# Reading a nanobody's interface with CutA

The starting design is a 123-residue nanobody directed at CutA, a divalent-cation tolerance protein from Alphaproteobacteria.

Target sequence: MTEALRLLYVTTADAEEARSIGRAAVEAGLAACANVLPAMTSIYRWQGAVEEAGEAVLILKTRAALVAAATDLIRERHSYDLPCVVALPIVGGNRGFLDWIVAETGPRDAR

Starting nanobody: QVQLQESGGGLVQAGGSLRLSCTTSGLGFGRYVISWFRQAPGEEREFVGAIGVYTGKTDYADSVKGRFTISRDNAKNTFYLQMNSLKTEDTAVYYCAAGLKRYWTDPEKYLYWGQGTQVTVSS

Modelled complex:
Amino acid sequence: MTEALRLLYVTTADAEEARSIGRAAVEAGLAACANVLPAMTSIYRWQGAVEEAGEAVLILKTRAALVAAATDLIRERHSYDLPCVVALPIVGGNRGFLDWIVAETGPRDAR
Amino acid sequence: QVQLQESGGGLVQAGGSLRLSCTTSGLGFGRYVISWFRQAPGEEREFVGAIGVYTGKTDYADSVKGRFTISRDNAKNTFYLQMNSLKTEDTAVYYCAAGLKRYWTDPEKYLYWGQGTQVTVSS
């Protein structure tokens, strides 16, 4: 039975924030890996106007069962009042890599 | 770009109440908290409380908890500091500031400040 897997798409103020959150998630076993894309442009509507802002992107690869805990960790560490954290399904791919995501995530052994 | 303007300061007797306003523009969606700080003469700026611009979640310094309340009016982009049971030690210039949630108690991390409004509490 294949474990359900997710990407978490997260936007951050800058690449340093993305790296910091990504490291924490991996160290906690809440993601198998983190990808940091250091620059992107957000375009959004706010107070009746369309605005633009420079940001960074963090992508986490994890199990569906860990999305809630990973989201909580991200919210705790994130600099924004309302951060973007959304989950996308991983619908397939390189089986060995998908198995590795499962192997590298989950409850830690007793501390 | 981000602009803040305080109003509502004045002279009030101890035990009284006063409401400060912070009118804002340019905050952008989802990023900022609004914080109130105060500064007595010769002192450093002291955190009073903060509110999430979108979420409305609040936090307060222990010295004002239970006496001060921060609220917002999203339609007018205005944030309020309601000060009740005022004490002479509440006398200060009050500032509103916009910043990121991670640093919301640290005045040195805020980039956007109002000009300040004087609150004087007489005995």
């Amino acid at each position: 039975m294949t474990e359900a897997l997710r990407l978490l798409y997260v936007t951050t103020a800058d690449a340093e924030e993305a790296r910091s959150i990504g490291r924490a998630a991996v160290e906690a076993g809440l993601a198998a890996c983190a990808n940091v894309l250091p620059a992107m442009t957000s375009i959004y509507r706010w107070q009746g106007a369309v605005e633009e802002a420079g940001e960074a992107v963090l992508i986490l690869k994890t199990r569906a069962a860990l999305v809630a805990a990973a989201t909580d960790l991200i919210r705790e560490r994130h600099s924004y009042d309302l951060p973007c954290v959304v989950a996308l399904p991983i619908v397939g791919g390189n089986r060995g890599f998908l198995d590795w995501i499962v192997a590298e995530t989950g409850p830690r052994d007793a501390r | 770009q981000v602009q803040l303007q305080e109003s509502g300061g004045g002279l009030v007797q101890a035990g009284g109440s006063l409401r400060l306003s912070c009118t804002t523009s340019g905050l952008g969606f989802g990023r900022y908290v609004i914080s109130w700080f105060r500064q007595a003469p010769g002192e450093e700026r002291e955190f009073v409380g903060a509110i999430g611009v979108y979420t409305g979640k609040t936090d307060y310094a222990d010295s004002v908890k239970g006496r001060f309340t921060i609220s917002r009016d999203n339609a007018k982009n205005t944030f309020y500091l309601q000060m009740n049971s005022l004490k002479t030690e509440d006398t200060a210039v009050y500032y509103c500031a916009a910043g990121l949630k991670r640093y919301w108690t640290d005045p040195e991390k805020y980039l956007y400040w109002g000009q300040g409004t004087q609150v004087t509490v007489s005995s």

Every structure here is computed, and each effect on binding comes from calculation rather than experiment. Numbering runs sequentially along each chain, not by an antibody scheme.

The nanobody's binding loops, the CDRs, converge on a target loop spanning S79 to L82. In CDR1, G30 and R31 hydrogen-bond to that loop's backbone, R31 forms a salt bridge with target E55, and F29 rests against target Y44, W46 and L82. CDR2 surrounds target D81, while CDR3 lies along target S79.

All replacements are in the nanobody, and each variant is built on the best design so far.

## 1. G28A+L100Y

Problem: What does G28A+L100Y do to binding?

Solution: It is predicted to strengthen binding. In CDR3, L100 lay against target S79, and Y100 reaches Y80 too, as does its neighbor K101. A broad aromatic ring plausibly covers this loop better. In CDR1, A28 only grazes the target, much as glycine did. Despite losing R31's salt bridge, the pair is carried forward.

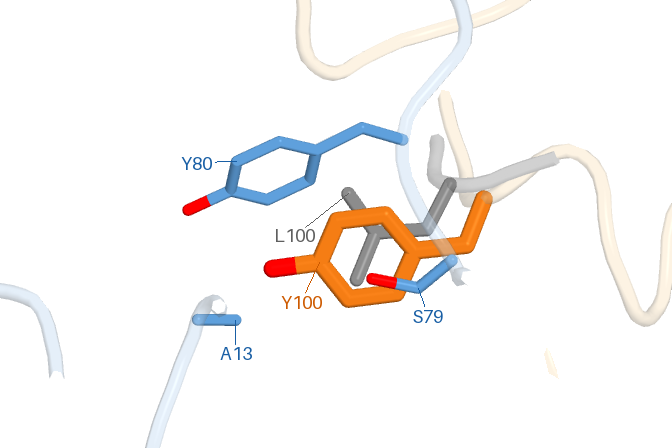
L100Y near target A13, S79 and Y80, with the old side chain gray, the new one orange and target residues blue. Each close-up shows one of several predicted models, with close polar atoms joined by dashes; the description keeps to bonds found in a majority of the models.

## 2. L27S+Y100L

Problem: Does L27S+Y100L weaken binding?

Solution: Yes, the prediction is far weaker. Previously, L27 in CDR1 made a backbone hydrogen bond to target W46, and Y100 covered target S79 and Y80. The variant yields no reliable pose, so its contacts are unknown and the cause is uncertain. Neither replacement is kept.

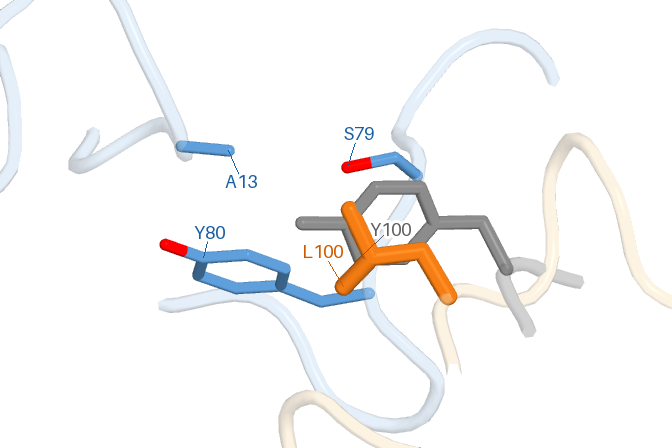
Y100L with target A13, S79 and Y80.

## 3. R102K+W104R

Problem: Would R102K+W104R be expected to raise or lower binding?

Solution: Raise it, most likely. In CDR3, R102 sat near the like charge of target R77. K102 is also positive but settles against target S79, perhaps easing the repulsion. Position 104 has no lasting contact before or after. Framework residues A75 and K76 also gain contacts with target Q47 and W46, respectively. Both replacements stay.

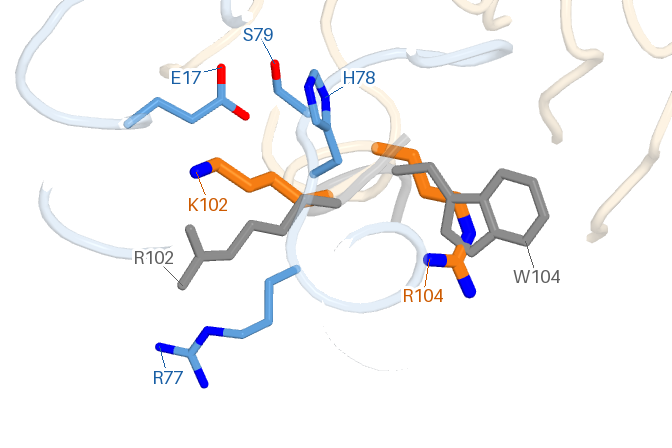
R102K+W104R with target E17, R77, H78 and S79.

## 4. A28K+Y110M

Problem: Tell me whether A28K+Y110M affects binding.

Solution: It seems to: predicted binding improves. A28 only brushed target Y44 and W46, whereas K28 lies against target A53, suggesting that a long side chain finds surface a methyl group cannot. Position 110 in CDR3 has no consistent contact either way, though an indirect effect is possible. This becomes the best design so far.

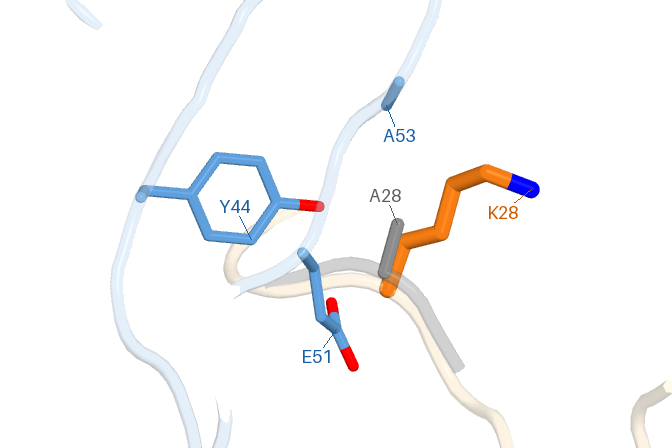
A28K beside target Y44, E51 and A53.

## 5. R31P+V53I

Problem: Might R31P+V53I make this a weaker binder?

Solution: Yes, much weaker in the model. By now, R31 hydrogen-bonds to target Y80 and the backbone of target G54. Proline keeps the packing on Y80 and the backbone bond to target D81, but its side chain cannot donate hydrogen bonds, a plausible cost. In CDR2, I53 adds contact with target W46, yet the pair is dropped.

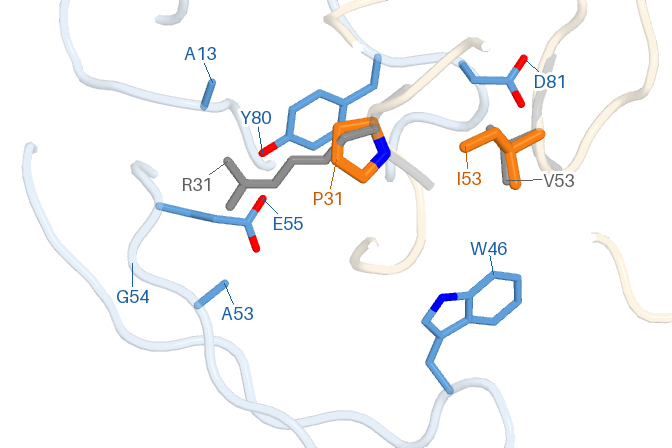
R31P+V53I among target W46, G54, Y80 and D81.

## 6. R31G+V53A

Problem: If built, would R31G+V53A beat the best design so far?

Solution: Probably not; it is predicted to fall far short. Glycine gives up R31's hydrogen bonds and merely skims target S79 to D81. The nanobody's A53 keeps valine's backbone bond to D81, so the missing arginine is the likelier cause, though it is not tested alone.

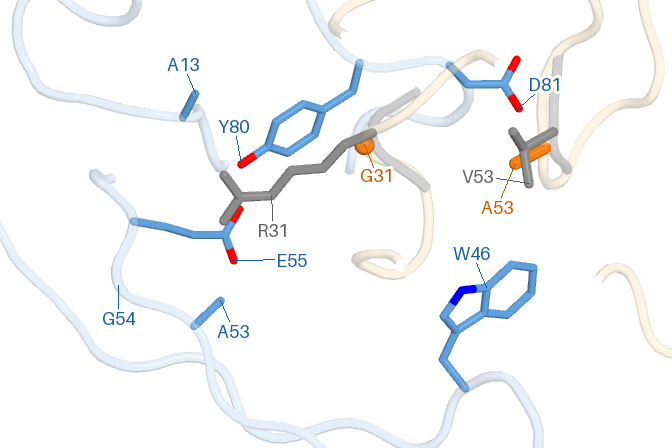
R31G+V53A among target W46, G54, Y80 and D81.

## 7. F29I+G52D

Problem: What happens to binding with F29I+G52D?

Solution: It is predicted to weaken sharply, and no trustworthy pose emerges. F29 had rested on target Y44 and W46, and G52 in CDR2 lay just beside target D81. Losing an aromatic ring or putting an acid near another acid could each hurt, but both explanations are conjecture.

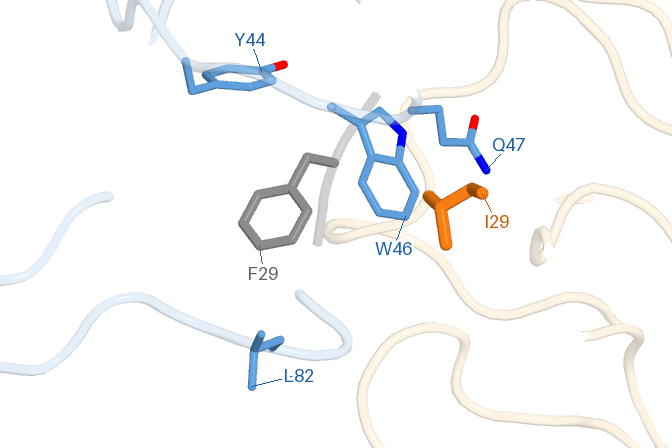
F29I laid onto the earlier design's pose, near target Y44, W46, Q47 and L82.

## 8. Y32N+K102Y

Problem: Does Y32N+K102Y weaken binding?

Solution: Yes, according to the calculation. K102 sat against target S79, while Y102 makes only glancing contact with S79 and E76. The rigid ring may fit less easily than a flexible lysine. Position 32 in CDR1 hardly meets target D81 as either residue, leaving its part unclear.

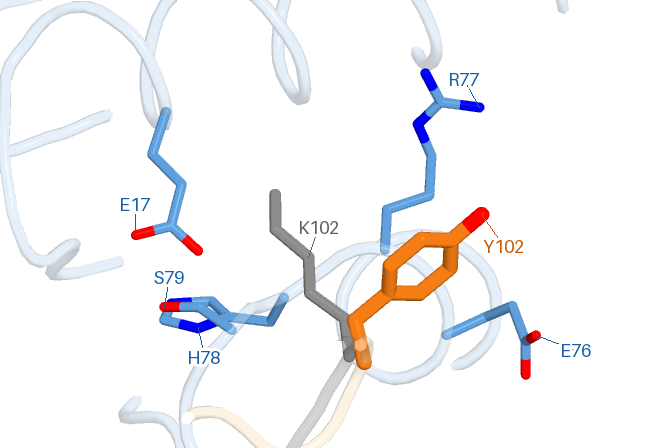
K102Y near target E76, R77, H78 and S79.

## 9. F29V+R31I

Problem: Should we expect F29V+R31I to raise or lower binding?

Solution: Lower it, most likely by a lot. V29 still meets target Y44 and W46, with a smaller side chain. I31 stays against target Y80 but cannot make arginine's side-chain hydrogen bonds, and K28 loses target A53. Hydrophobic contact alone seems insufficient for this stretch of CDR1.

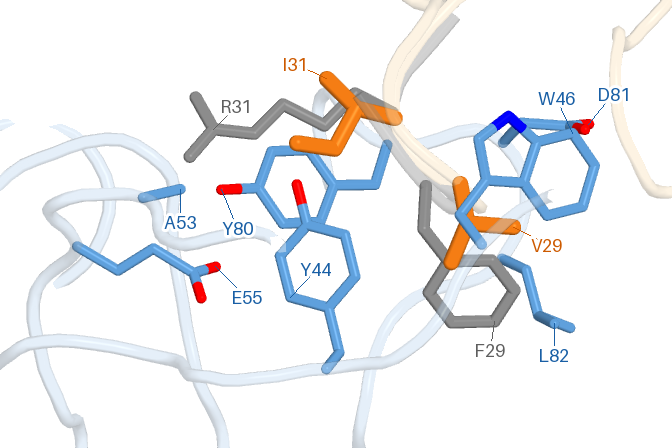
F29V+R31I among target Y44, W46, Y80 and D81.

## 10. R31H+K102R

Problem: Tell me whether R31H+K102R changes binding.

Solution: It seems to: modelled binding weakens. H31 preserves the hydrogen bond to target Y80 but not the one to target G54, probably because it is shorter. R102 trades packing on target S79 for a bond to the backbone of target R77. The loss is milder than in the earlier position 31 variants, which fits a role for hydrogen bonding there.

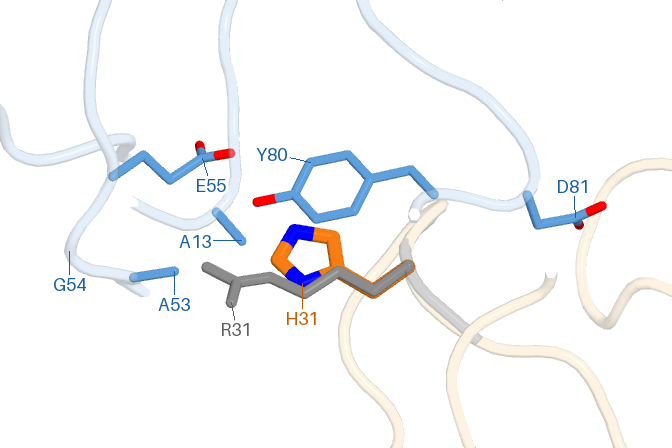
R31H near target G54, E55, Y80 and D81.

## 11. G30R+G52Y

Problem: Could G30R+G52Y make this a weaker binder?

Solution: Yes, far weaker by prediction. R30 retains glycine's backbone bonds to target D81 and L82 and adds a salt bridge with target E55, while Y52 presses against D81. However, K28, Y100 and K102 lose their packing on target A53, Y80 and S79, respectively. Bulk in place of these glycines may push other parts of the interface out of position.

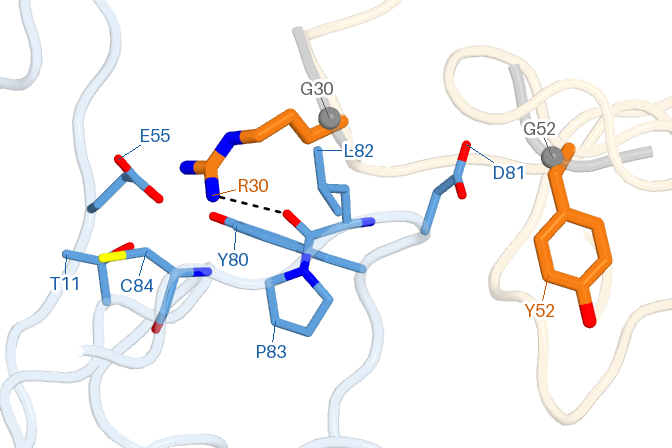
G30R+G52Y among target E55, Y80, D81 and L82.

## 12. K28G+Y100L

Problem: Assuming K28G+Y100L were built, would it beat the best design so far?

Solution: Probably not; it is expected to trail badly. Both positions return to their starting residues. G28 loses target A53, and L100 keeps target S79 but loses Y80. K101 also gives up its bond to the Y80 backbone. Longer reach at one or both positions appears to matter.

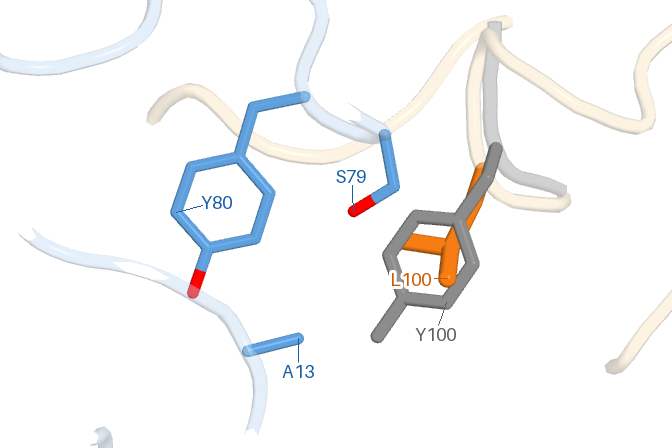
Y100L beside target A13, S79 and Y80.

## 13. Y32N+Y54W

Problem: What does Y32N+Y54W do to binding?

Solution: It greatly weakens predicted binding. In CDR2, W54 keeps tyrosine's packing on target W46 and L82 and its backbone bond to target D81, while N32 remains marginal. K76 loses its bond to target Q47 and K101 its packing on target Y80, but the contacts at the replaced positions do not explain the drop.

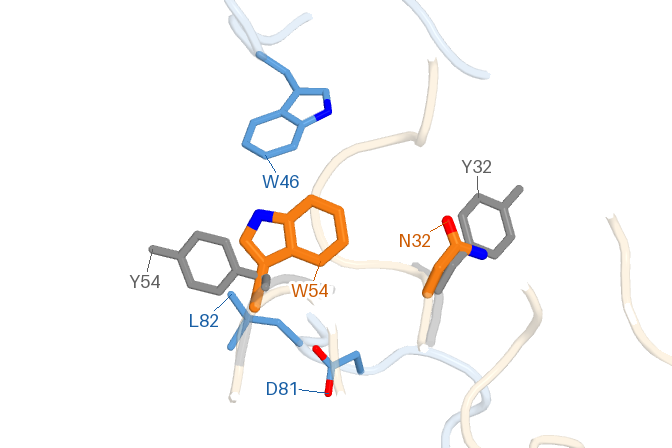
Y32N+Y54W near target W46, D81 and L82.

## 14. Y100L+K102R

Problem: Does Y100L+K102R weaken binding?

Solution: Yes, in the model it does. L100 again misses target Y80, R102 only brushes the S79 surface that lysine occupied, and K28 loses target A53. Restoring these starting residues seems to loosen CDR3's fit along the target loop.

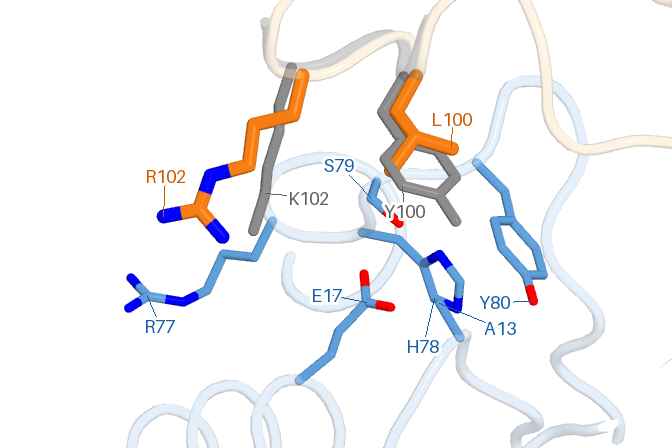
Y100L+K102R near target R77, H78, S79 and Y80.

## 15. G52P+Y100F

Problem: Would G52P+Y100F be expected to raise or lower binding?

Solution: Lower it, most likely by a wide margin. P52 presses on target D81, which glycine scarcely met, and F100 keeps target S79 but loses Y80. The A75 and K76 bonds to target Q47 also vanish. Tyrosine's hydroxyl may matter, or proline may distort CDR2; this pair cannot separate the two.

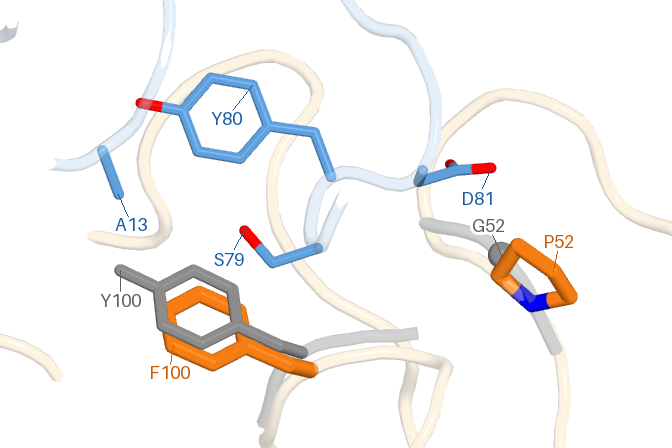
G52P+Y100F near target S79, Y80 and D81.

## 16. L27S+Y54S

Problem: Tell me whether L27S+Y54S affects binding.

Solution: It seems to: computed binding falls steeply. S27 meets target E51 instead of bonding to target W46, and S54 keeps target D81 and L82 but loses W46. F29 leaves target Y44, and G30 loses its backbone bonds. Small polar residues may leave CDR1 poorly seated on this aromatic patch.

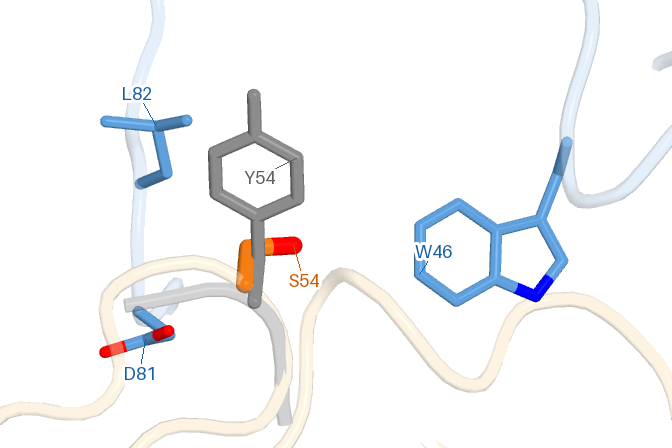
Y54S beside target W46, D81 and L82.

## 17. K28T+V33I

Problem: Might K28T+V33I make this a weaker binder?

Solution: Yes, it is predicted to be weaker. The shorter T28 only skims target A53, where lysine made firm contact. In CDR1, I33 reaches target D81, which valine did not steadily touch, but a hydrocarbon offers an acid little. The pair is set aside.

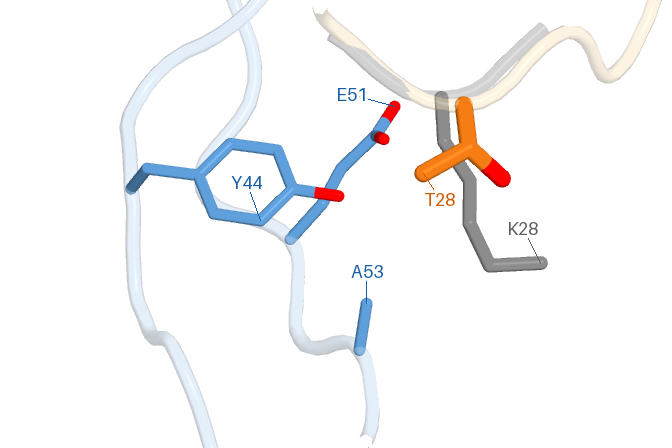
K28T beside target Y44, E51 and A53.

## What CutA wants from a binder

The best design overall is variant 4, which carries G28K+L100Y+R102K+W104R+Y110M and is predicted to bind far better than the start, with a confidently modelled interface.

Final nanobody: QVQLQESGGGLVQAGGSLRLSCTTSGLKFGRYVISWFRQAPGEEREFVGAIGVYTGKTDYADSVKGRFTISRDNAKNTFYLQMNSLKTEDTAVYYCAAGYKKYRTDPEKMLYWGQGTQVTVSS

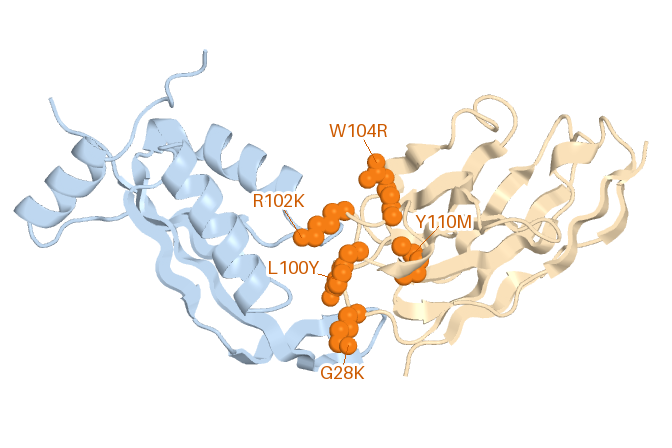
The final complex, with the target pale blue, the nanobody pale orange and side chains that differ from the start as orange spheres.

Because replacements come in pairs, preferences at single positions are inferences. The predictions favor a network of hydrogen bonds around the target's S79 to L82 loop, supplied by nanobody G30, R31, V53, Y54, T55 and K101. Many use the backbone, but position 31 appears to need arginine's long, hydrogen-bonding side chain as well.

Beside that loop, the predictions favor aromatic F29 and Y54 against target W46, with L27 retained and framework residues 75 to 77 bonding to target Q47. They also favor lysine at 28 to reach target A53, tyrosine at 100 to span target S79 and Y80, and lysine at 102 against S79. R104 and M110 have no clear interface role.

The predictions argue against replacing the glycines at 30 and 52, shortening the side chains at 28, 31 or 100, or shrinking the aromatics that meet target W46. Even a new salt bridge can accompany weaker predicted binding when contacts elsewhere are lost.